The target was an endoflagellar protein from unclassified Acidobacteriota, possibly a single domain of it.

Target sequence: MIVVKKINGQEIVVNCELIETIEFTPHAVMCLTTGEKLIVDETRNDLLKKIIDYKRTIHQRPEAMGWI

Starting nanobody (VHH) binder, numbered sequentially: QVQLVETGGGLVQAGGSLRLSCAASGNIAAISTMGWFRQAPGKQRELVAAIDSRLTPEYADSVKGRFTISRDNTKGSVYLQMNSLKPEDTAVYYCAALTPISPGLYNLYWGRGTQVTVSS

The two are predicted to dock like this:
Amino acid sequence: MIVVKKINGQEIVVNCELIETIEFTPHAVMCLTTGEKLIVDETRNDLLKKIIDYKRTIHQRPEAMGWI
Amino acid sequence: QVQLVETGGGLVQAGGSLRLSCAASGNIAAISTMGWFRQAPGKQRELVAAIDSRLTPEYADSVKGRFTISRDNTKGSVYLQMNSLKPEDTAVYYCAALTPISPGLYNLYWGRGTQVTVSS
Repeated sequence: MIVVKKINGQEIVVNCELIETIEFTPHAVMCLTTGEKLIVDETRNDLLKKIIDYKRTIHQRPEAMGWI
Repeated sequence: QVQLVETGGGLVQAGGSLRLSCAASGNIAAISTMGWFRQAPGKQRELVAAIDSRLTPEYADSVKGRFTISRDNTKGSVYLQMNSLKPEDTAVYYCAALTPISPGLYNLYWGRGTQVTVSS
């Protein structure tokens, strides 16, 4: 799970396993495997860092997928 | 829309105890998970404990056996009993709540935080 801010300022928690694609036009648009599209107020670098850090965590400790 | 207000923070000596409370208001029936985060100066905010609507708790490794989370679904309240406190537990403690949007997607709400200071 990662925390991202929508363009309206609302923070949301997203299961990274649902993220199919991310487009930048010019805002980040997260397309989920469910067909949902989320417009997020995150820079490319910040969003990629959050996703990479999540994947490192679950790769090393798969059981660490609690709360989020 | 959910609003969260924390109480119960303060100064305590190492080995002591504190009980934090968080009162939710607004659309409390929609809350799926509540929890506590903390942030020490110069550090990132970290999860301390969480509890779902079925009252299943989860704890960070650093607090297991010392902290107990509990929840009153009727009042929309969550509590953190903190025992055997250490100076490393010094932080601002934030209440958090999730309301579901769809599977794997949640709105996240924060309280304003309450300071916990543990002196040696």

All structures and binding outcomes below were predicted computationally rather than measured.

The A50V/L98W/Y106V/L108R design was a much poorer predicted binder than the starting sequence, which remained the parent. Binder Ala50 and Leu98 had lain against target Trp67, while CDR3 residues Tyr106 and Leu108 had formed backbone hydrogen bonds with Val13 and Glu11 of a target strand. No reliable complex emerged, perhaps because added bulk crowded the tryptophan or arginine suited the leucine's nonpolar site poorly.

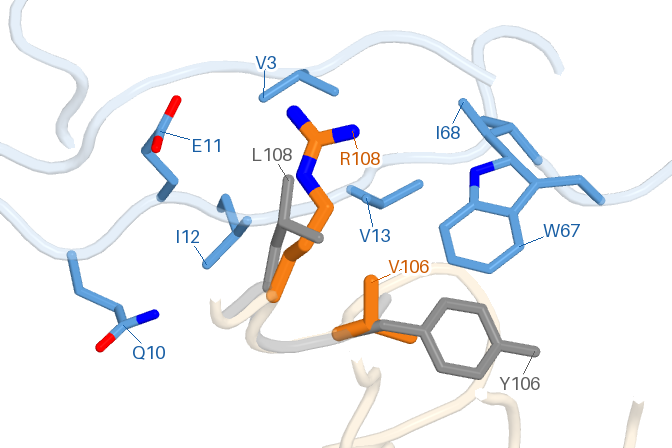
L108R and Y106V overlaid on the parent pose near target Val3, Glu11 and Val13, with old side chains gray, new ones orange and target residues blue. Each close-up shows one of several predicted models, with close polar atoms joined by dashes; the text counts only contacts that most of the models share.

G35D/I101D/L105D/Y109R was also predicted to bind far worse. Binder Leu105 had rested on target Val14, Leu32 and Leu38, whereas the other replaced residues made only marginal contact. The binding mode became uncertain, plausibly because burying aspartate on that hydrophobic patch would strip it of water without providing a partner.

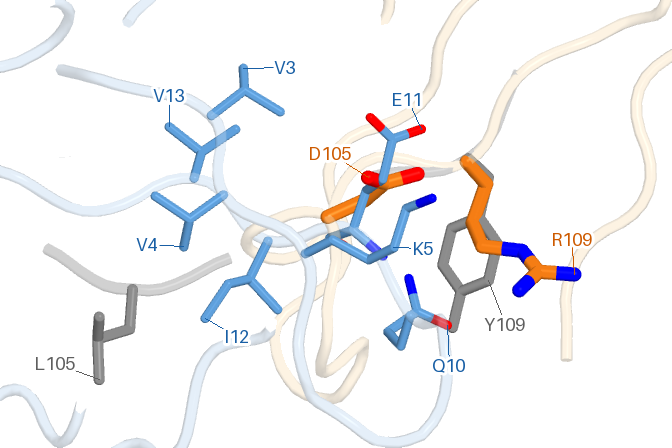
L105D and Y109R overlaid on the parent pose near target Gln10, Ile12 and Val13.

With E58L/S102T/P103G/L108Q, predicted binding was much worse, and the nanobody could not be placed reliably. In the parent, Ser102 hydrogen-bonded to target Glu36, and Leu108 covered target Val3, Glu11 and Val13. Glutamine may have been too polar for the valines, and replacing Pro103 with glycine may have loosened CDR3.

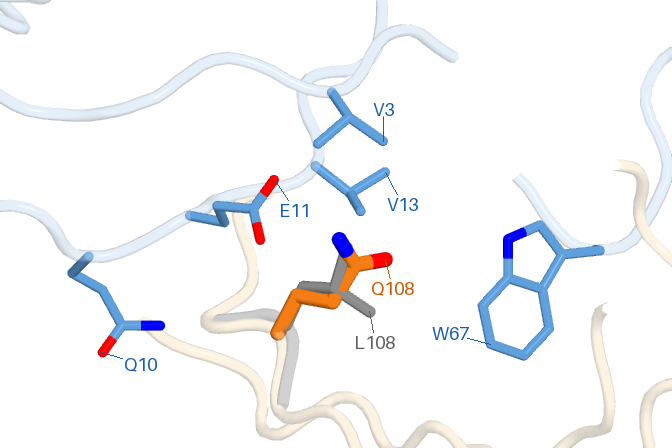
L108Q overlaid on the parent pose beside target Val3, Glu11 and Val13.

A29S/T33R/S102R/N107L likewise gave a far poorer predicted binder, without a dependable pose. Binder Ala29 had made no stable contact, but Thr33 had touched target Trp67, Ser102 had bonded to target Glu36, and Asn107 had lain against target Gln10. Arginine can pair with glutamate, but long side chains may not have fitted where serine and threonine sat.

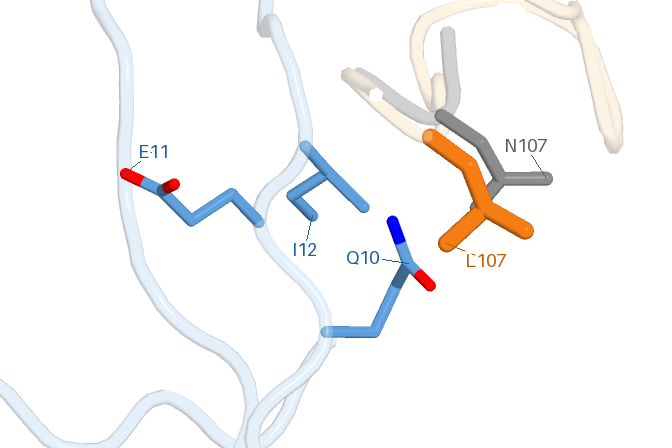
N107L overlaid on the parent pose near target Gln10, Glu11 and Ile12.

The design carrying G35F/E58N/G104Y/N107H was predicted to bind much worse, with no well-defined interface. Binder Gly35 had grazed target Trp67, and Gly104 had shared a backbone hydrogen bond with target Asn15. Glycine permits close approach and unusual backbone angles, either of which an aromatic residue could have prevented.

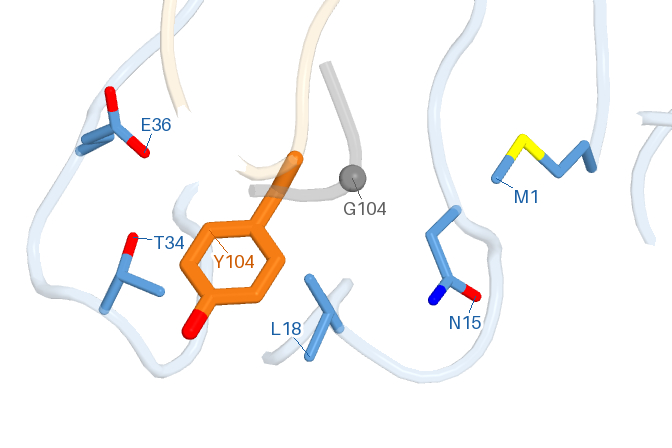
G104Y near target Asn15, Leu18, Thr34 and Glu36.

L55G/Y59D/L98M/Y106W was a far better predicted binder and became the parent sequence. Binder Met98 kept the leucine's contacts with target Val13 and Trp67. Trp106 similarly stayed against target Met1 and Val13 and retained the backbone bond to Val13. Positions 55 and 59 in CDR2 made no stable target contact before or after, but nearby Glu58 now reached target Met65. Binder Asn107 loosened from target Gln10, and binder Lys64 approached the like-charged target Arg61. CDR2 may have settled differently, although these contacts did not clearly account for so large a gain.

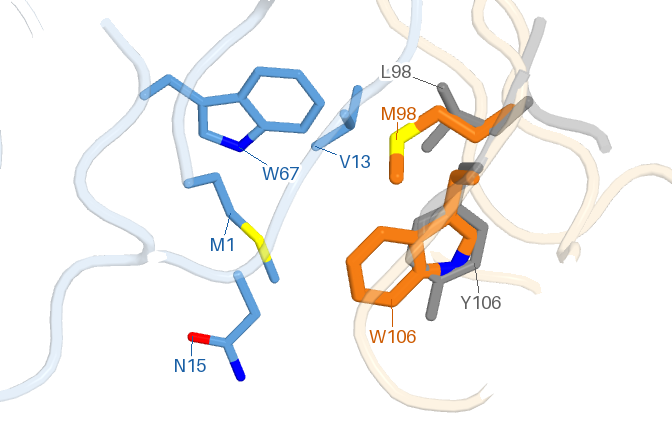
Y106W and L98M beside target Met1, Val13 and Trp67.

Against this new parent, S102R/N107Y/L108D/Y109S was predicted to bind far worse and had no reliable pose. Binder Asn107 and Tyr109 had only brushed the target strand. The likelier causes were the replacement of Ser102, which bonded to target Glu36, and the introduction at 108 of a carboxylate beside target Val3, Val13 and the acidic Glu11.

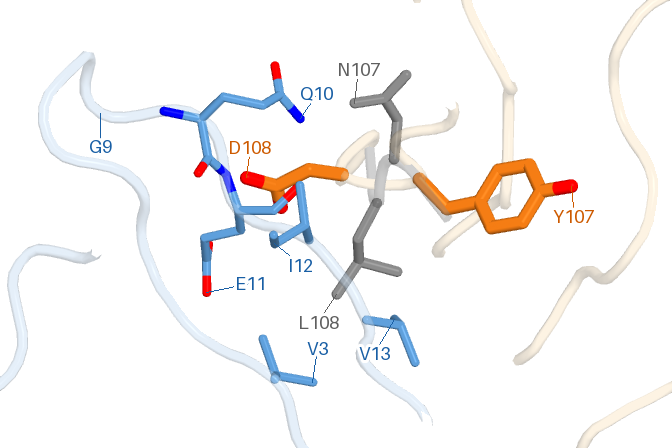
L108D and N107Y overlaid on the parent pose near target Val3, Gln10, Glu11 and Val13.

The single substitution L105V produced a better predicted binder and was carried forward. Binder Leu105 had contacted target Val14, Leu32 and Leu38, whereas valine retained only Leu38, so the contacts did not explain the improvement. Valine's branched side chain favors an extended backbone, which may have helped CDR3 lie along the target strand.

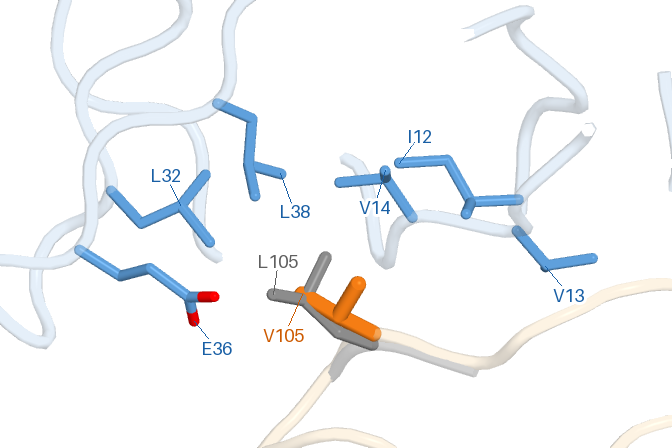
L105V near target Val14, Leu32 and Leu38.

E58D/P103V/V105T/L108F was a much poorer predicted binder, and its placement was uncertain. In the parent, Glu58 hydrogen-bonded to the backbone of target Met65, and Pro103 lightly touched target Leu18 and Thr34. Threonine at 105 would have brought a hydroxyl toward target Leu38, while phenylalanine may have fitted poorly where Leu108 met target Val3 and Glu11 through Val13.

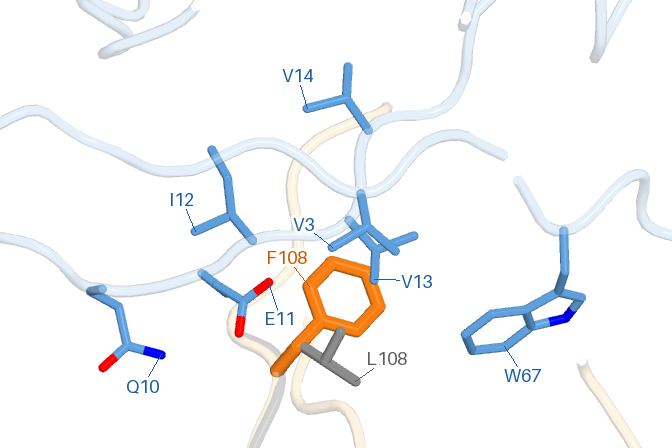
L108F overlaid on the parent pose beside target Val3, Glu11, Ile12 and Val13.

M98L/W106Y/N107D/L108T was predicted to bind far worse. The restored binder Leu98 and Tyr106 kept the contacts of the residues they replaced, and Asp107 made only glancing contact. Thr108 preserved the backbone bond to target Glu11, but lost the leucine's packing against target Val3 and Glu11 through Val13, along with its backbone's bond to target Gln10. Binder Ala96 gained contact with target Trp67, and binder Lys64 moved away from target Arg61, without offsetting the decline. This suggested that strand pairing needed the support of a well-fitting hydrophobic side chain, although Asp107 near target Glu11 may also have contributed.

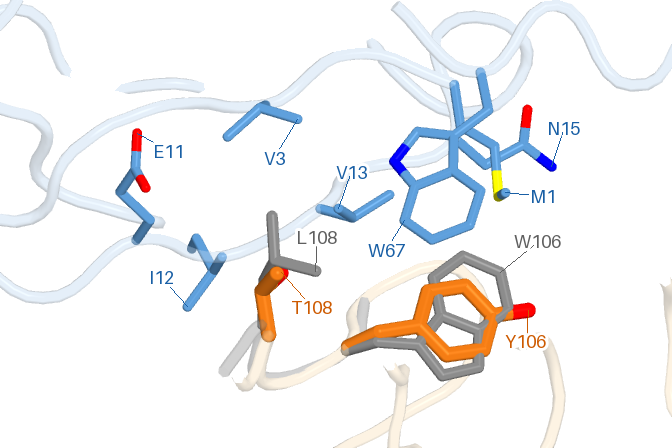
W106Y and L108T near target Met1, Val3, Glu11 and Val13.

Predicted binding was also much worse for I101V/G104R/L108F/Y109H, which yielded no dependable complex. Binder Ile101 and Tyr109 had been peripheral, skimming target Ile12 and Gln10, respectively. Gly104 and Leu108, however, had formed backbone bonds to target Asn15 and Glu11, and larger residues at both ends of this paired segment may have displaced it.

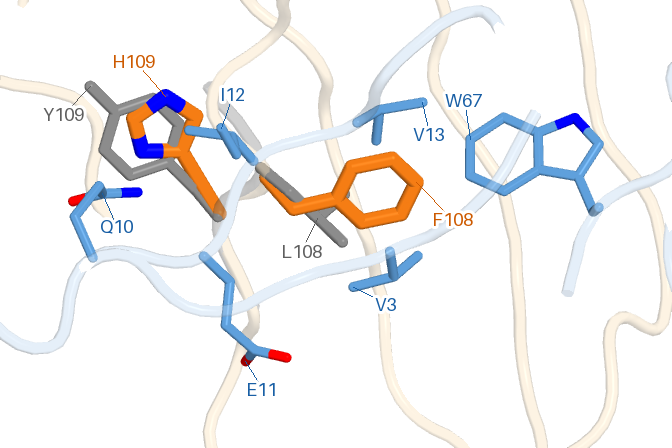
L108F and Y109H overlaid on the parent pose near target Val3, Gln10, Glu11 and Val13.

E58D/M98L/W106Y/Y109Q was predicted to bind better and became the parent sequence. Binder Asp58 kept the glutamate's interactions with target Met65, and added contact with target Ala64 and a salt bridge to target Arg61. Binder Thr33 and Ala50 also reached Met65, and binder Ala96 met target Trp67. Leu98 gained contact with target Met1 as Tyr106 lost it, Gln109 had no stable contact, and the backbone of Leu108 lost its bond to target Gln10.

The shorter acid may have drawn CDR2 closer to the target's C-terminal loop, but its effect was not isolated, and it had earlier appeared in a much poorer design. Because M98L and W106Y were accommodated here, their previous decline more probably arose from N107D or L108T.

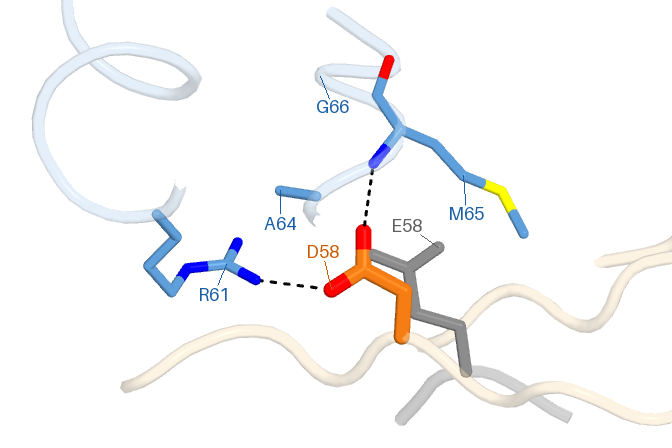
E58D beside target Arg61, Ala64, Met65 and Gly66.

L98I alone was predicted to bind about as well as the parent, which was retained. Isoleucine contacted the same target residues as leucine (Met1, Val13 and Trp67), and binder Thr33 additionally touched Met1. This nonpolar site appeared to accept either branching pattern.

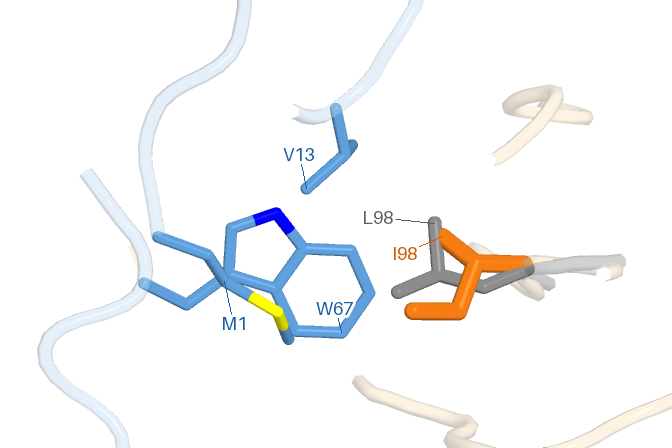
L98I beside target Met1, Val13 and Trp67.

T33E/S102H/G104L/Y106I was a far poorer predicted binder, with an unresolved binding mode. Glutamate introduced charge where binder Thr33 had lain against target Met65 and Trp67. The other substitutions altered residues that hydrogen-bonded to target Glu36, Asn15 and Val13, so both the CDR1 and CDR3 contacts may have been disturbed.

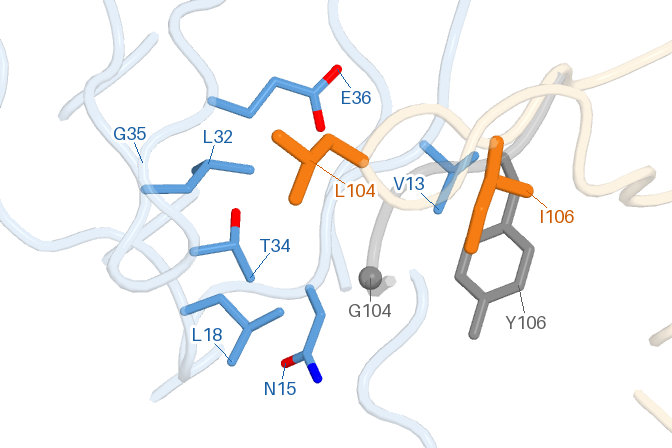
G104L and Y106I overlaid on the parent pose near target Val13, Asn15 and Leu18.

For L98G/S102Y/G104I/Y106N, predicted binding was much worse and no reliable pose was found. Glycine removed the binder side chain that had bridged target Met1, Val13 and Trp67, and asparagine replaced the ring lying on Val13. Added bulk at 102 and 104 may also have obstructed the approach to target Glu36 and Asn15.

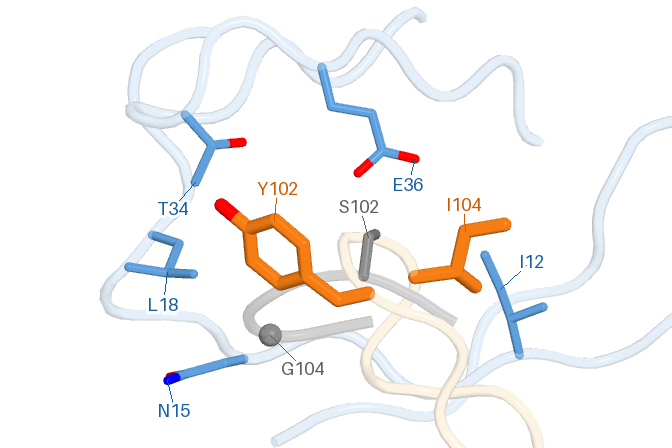
S102Y and G104I overlaid on the parent pose near target Asn15, Thr34 and Glu36.

T33R/G35F/L98K/G104Y was predicted to bind far worse, again without a defined interface. Binder Thr33, Gly35 and Leu98 had all bordered target Trp67, and charge and bulk together may have spoiled its nonpolar seat. Tyrosine also replaced the glycine that bonded to target Asn15.

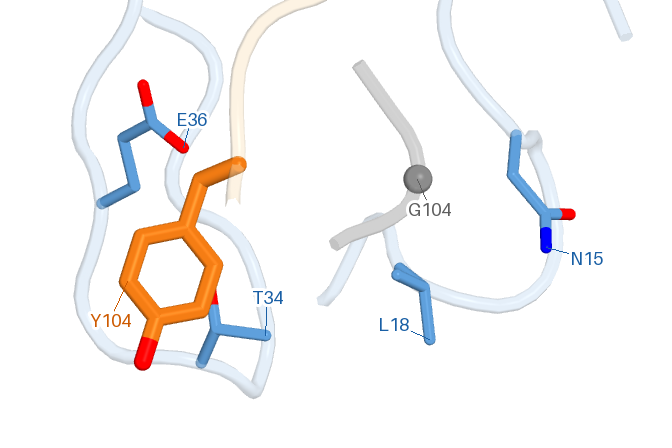
G104Y overlaid on the parent pose near target Asn15, Leu18, Thr34 and Glu36.

G35S/L98I/S102N/G104S gave a much poorer predicted binder that could not be positioned reliably. Since L98I had been neutral alone, the loss probably involved binder Gly35 beside target Trp67, Ser102 at target Glu36, or Gly104 at target Asn15. Even modest enlargement appeared poorly tolerated at one or more of these positions.

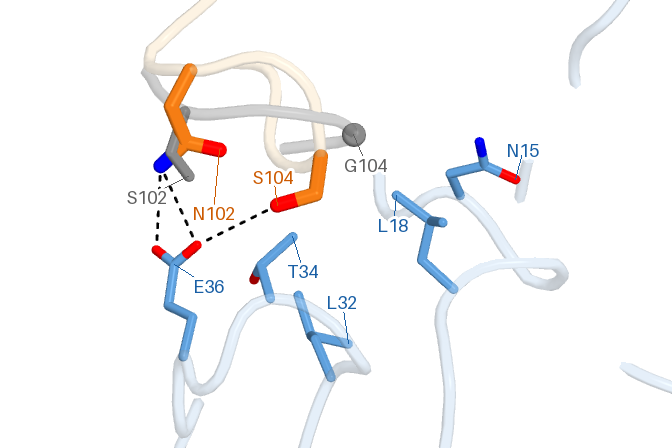
G104S and S102N near target Asn15, Leu18, Thr34 and Glu36.

The best design overall carried L55G/E58D/Y59D/L105V/Y109Q relative to the starting sequence. It was a far better predicted binder, and its interface was modelled with confidence.

Final sequence: QVQLVETGGGLVQAGGSLRLSCAASGNIAAISTMGWFRQAPGKQRELVAAIDSRGTPDDADSVKGRFTISRDNTKGSVYLQMNSLKPEDTAVYYCAALTPISPGVYNLQWGRGTQVTVSS

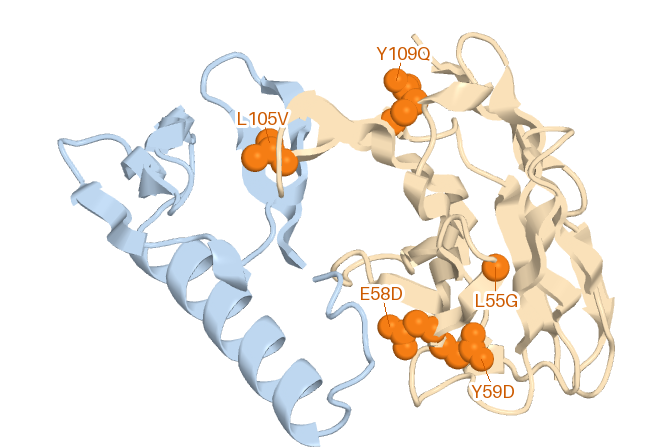
The whole final complex, with the target pale blue, the binder pale orange and side chains that differ from the start as orange spheres.

Taken together, the predictions favored a CDR3 whose backbone at Gly104, Tyr106 and Leu108 paired with target Asn15, Val13 and Glu11. Its preferred side chains were leucine at 108, an aromatic residue at 106, and valine rather than leucine at 105. Binder Ser102, Asn107 and Trp110 supplied hydrogen bonds to target Glu36, Gln10 and Glu11, respectively.

Target Trp67 was best accommodated by a largely nonpolar surface of binder Thr33, Phe37, Leu47, Ala50, Ala96 and Leu98, with isoleucine or methionine also tolerated at 98. Nearby, the acidic binder residues Asp58 and Asp61 formed salt bridges with target Arg61, although binder Lys64 remained close to that positive charge.

The predictions disfavored designs that placed charge on the hydrophobic contacts, enlarged binder Gly35, Ser102 or Gly104, or replaced Thr33 or Leu108. These substitutions were only tested in combination, so their individual costs remained inferred.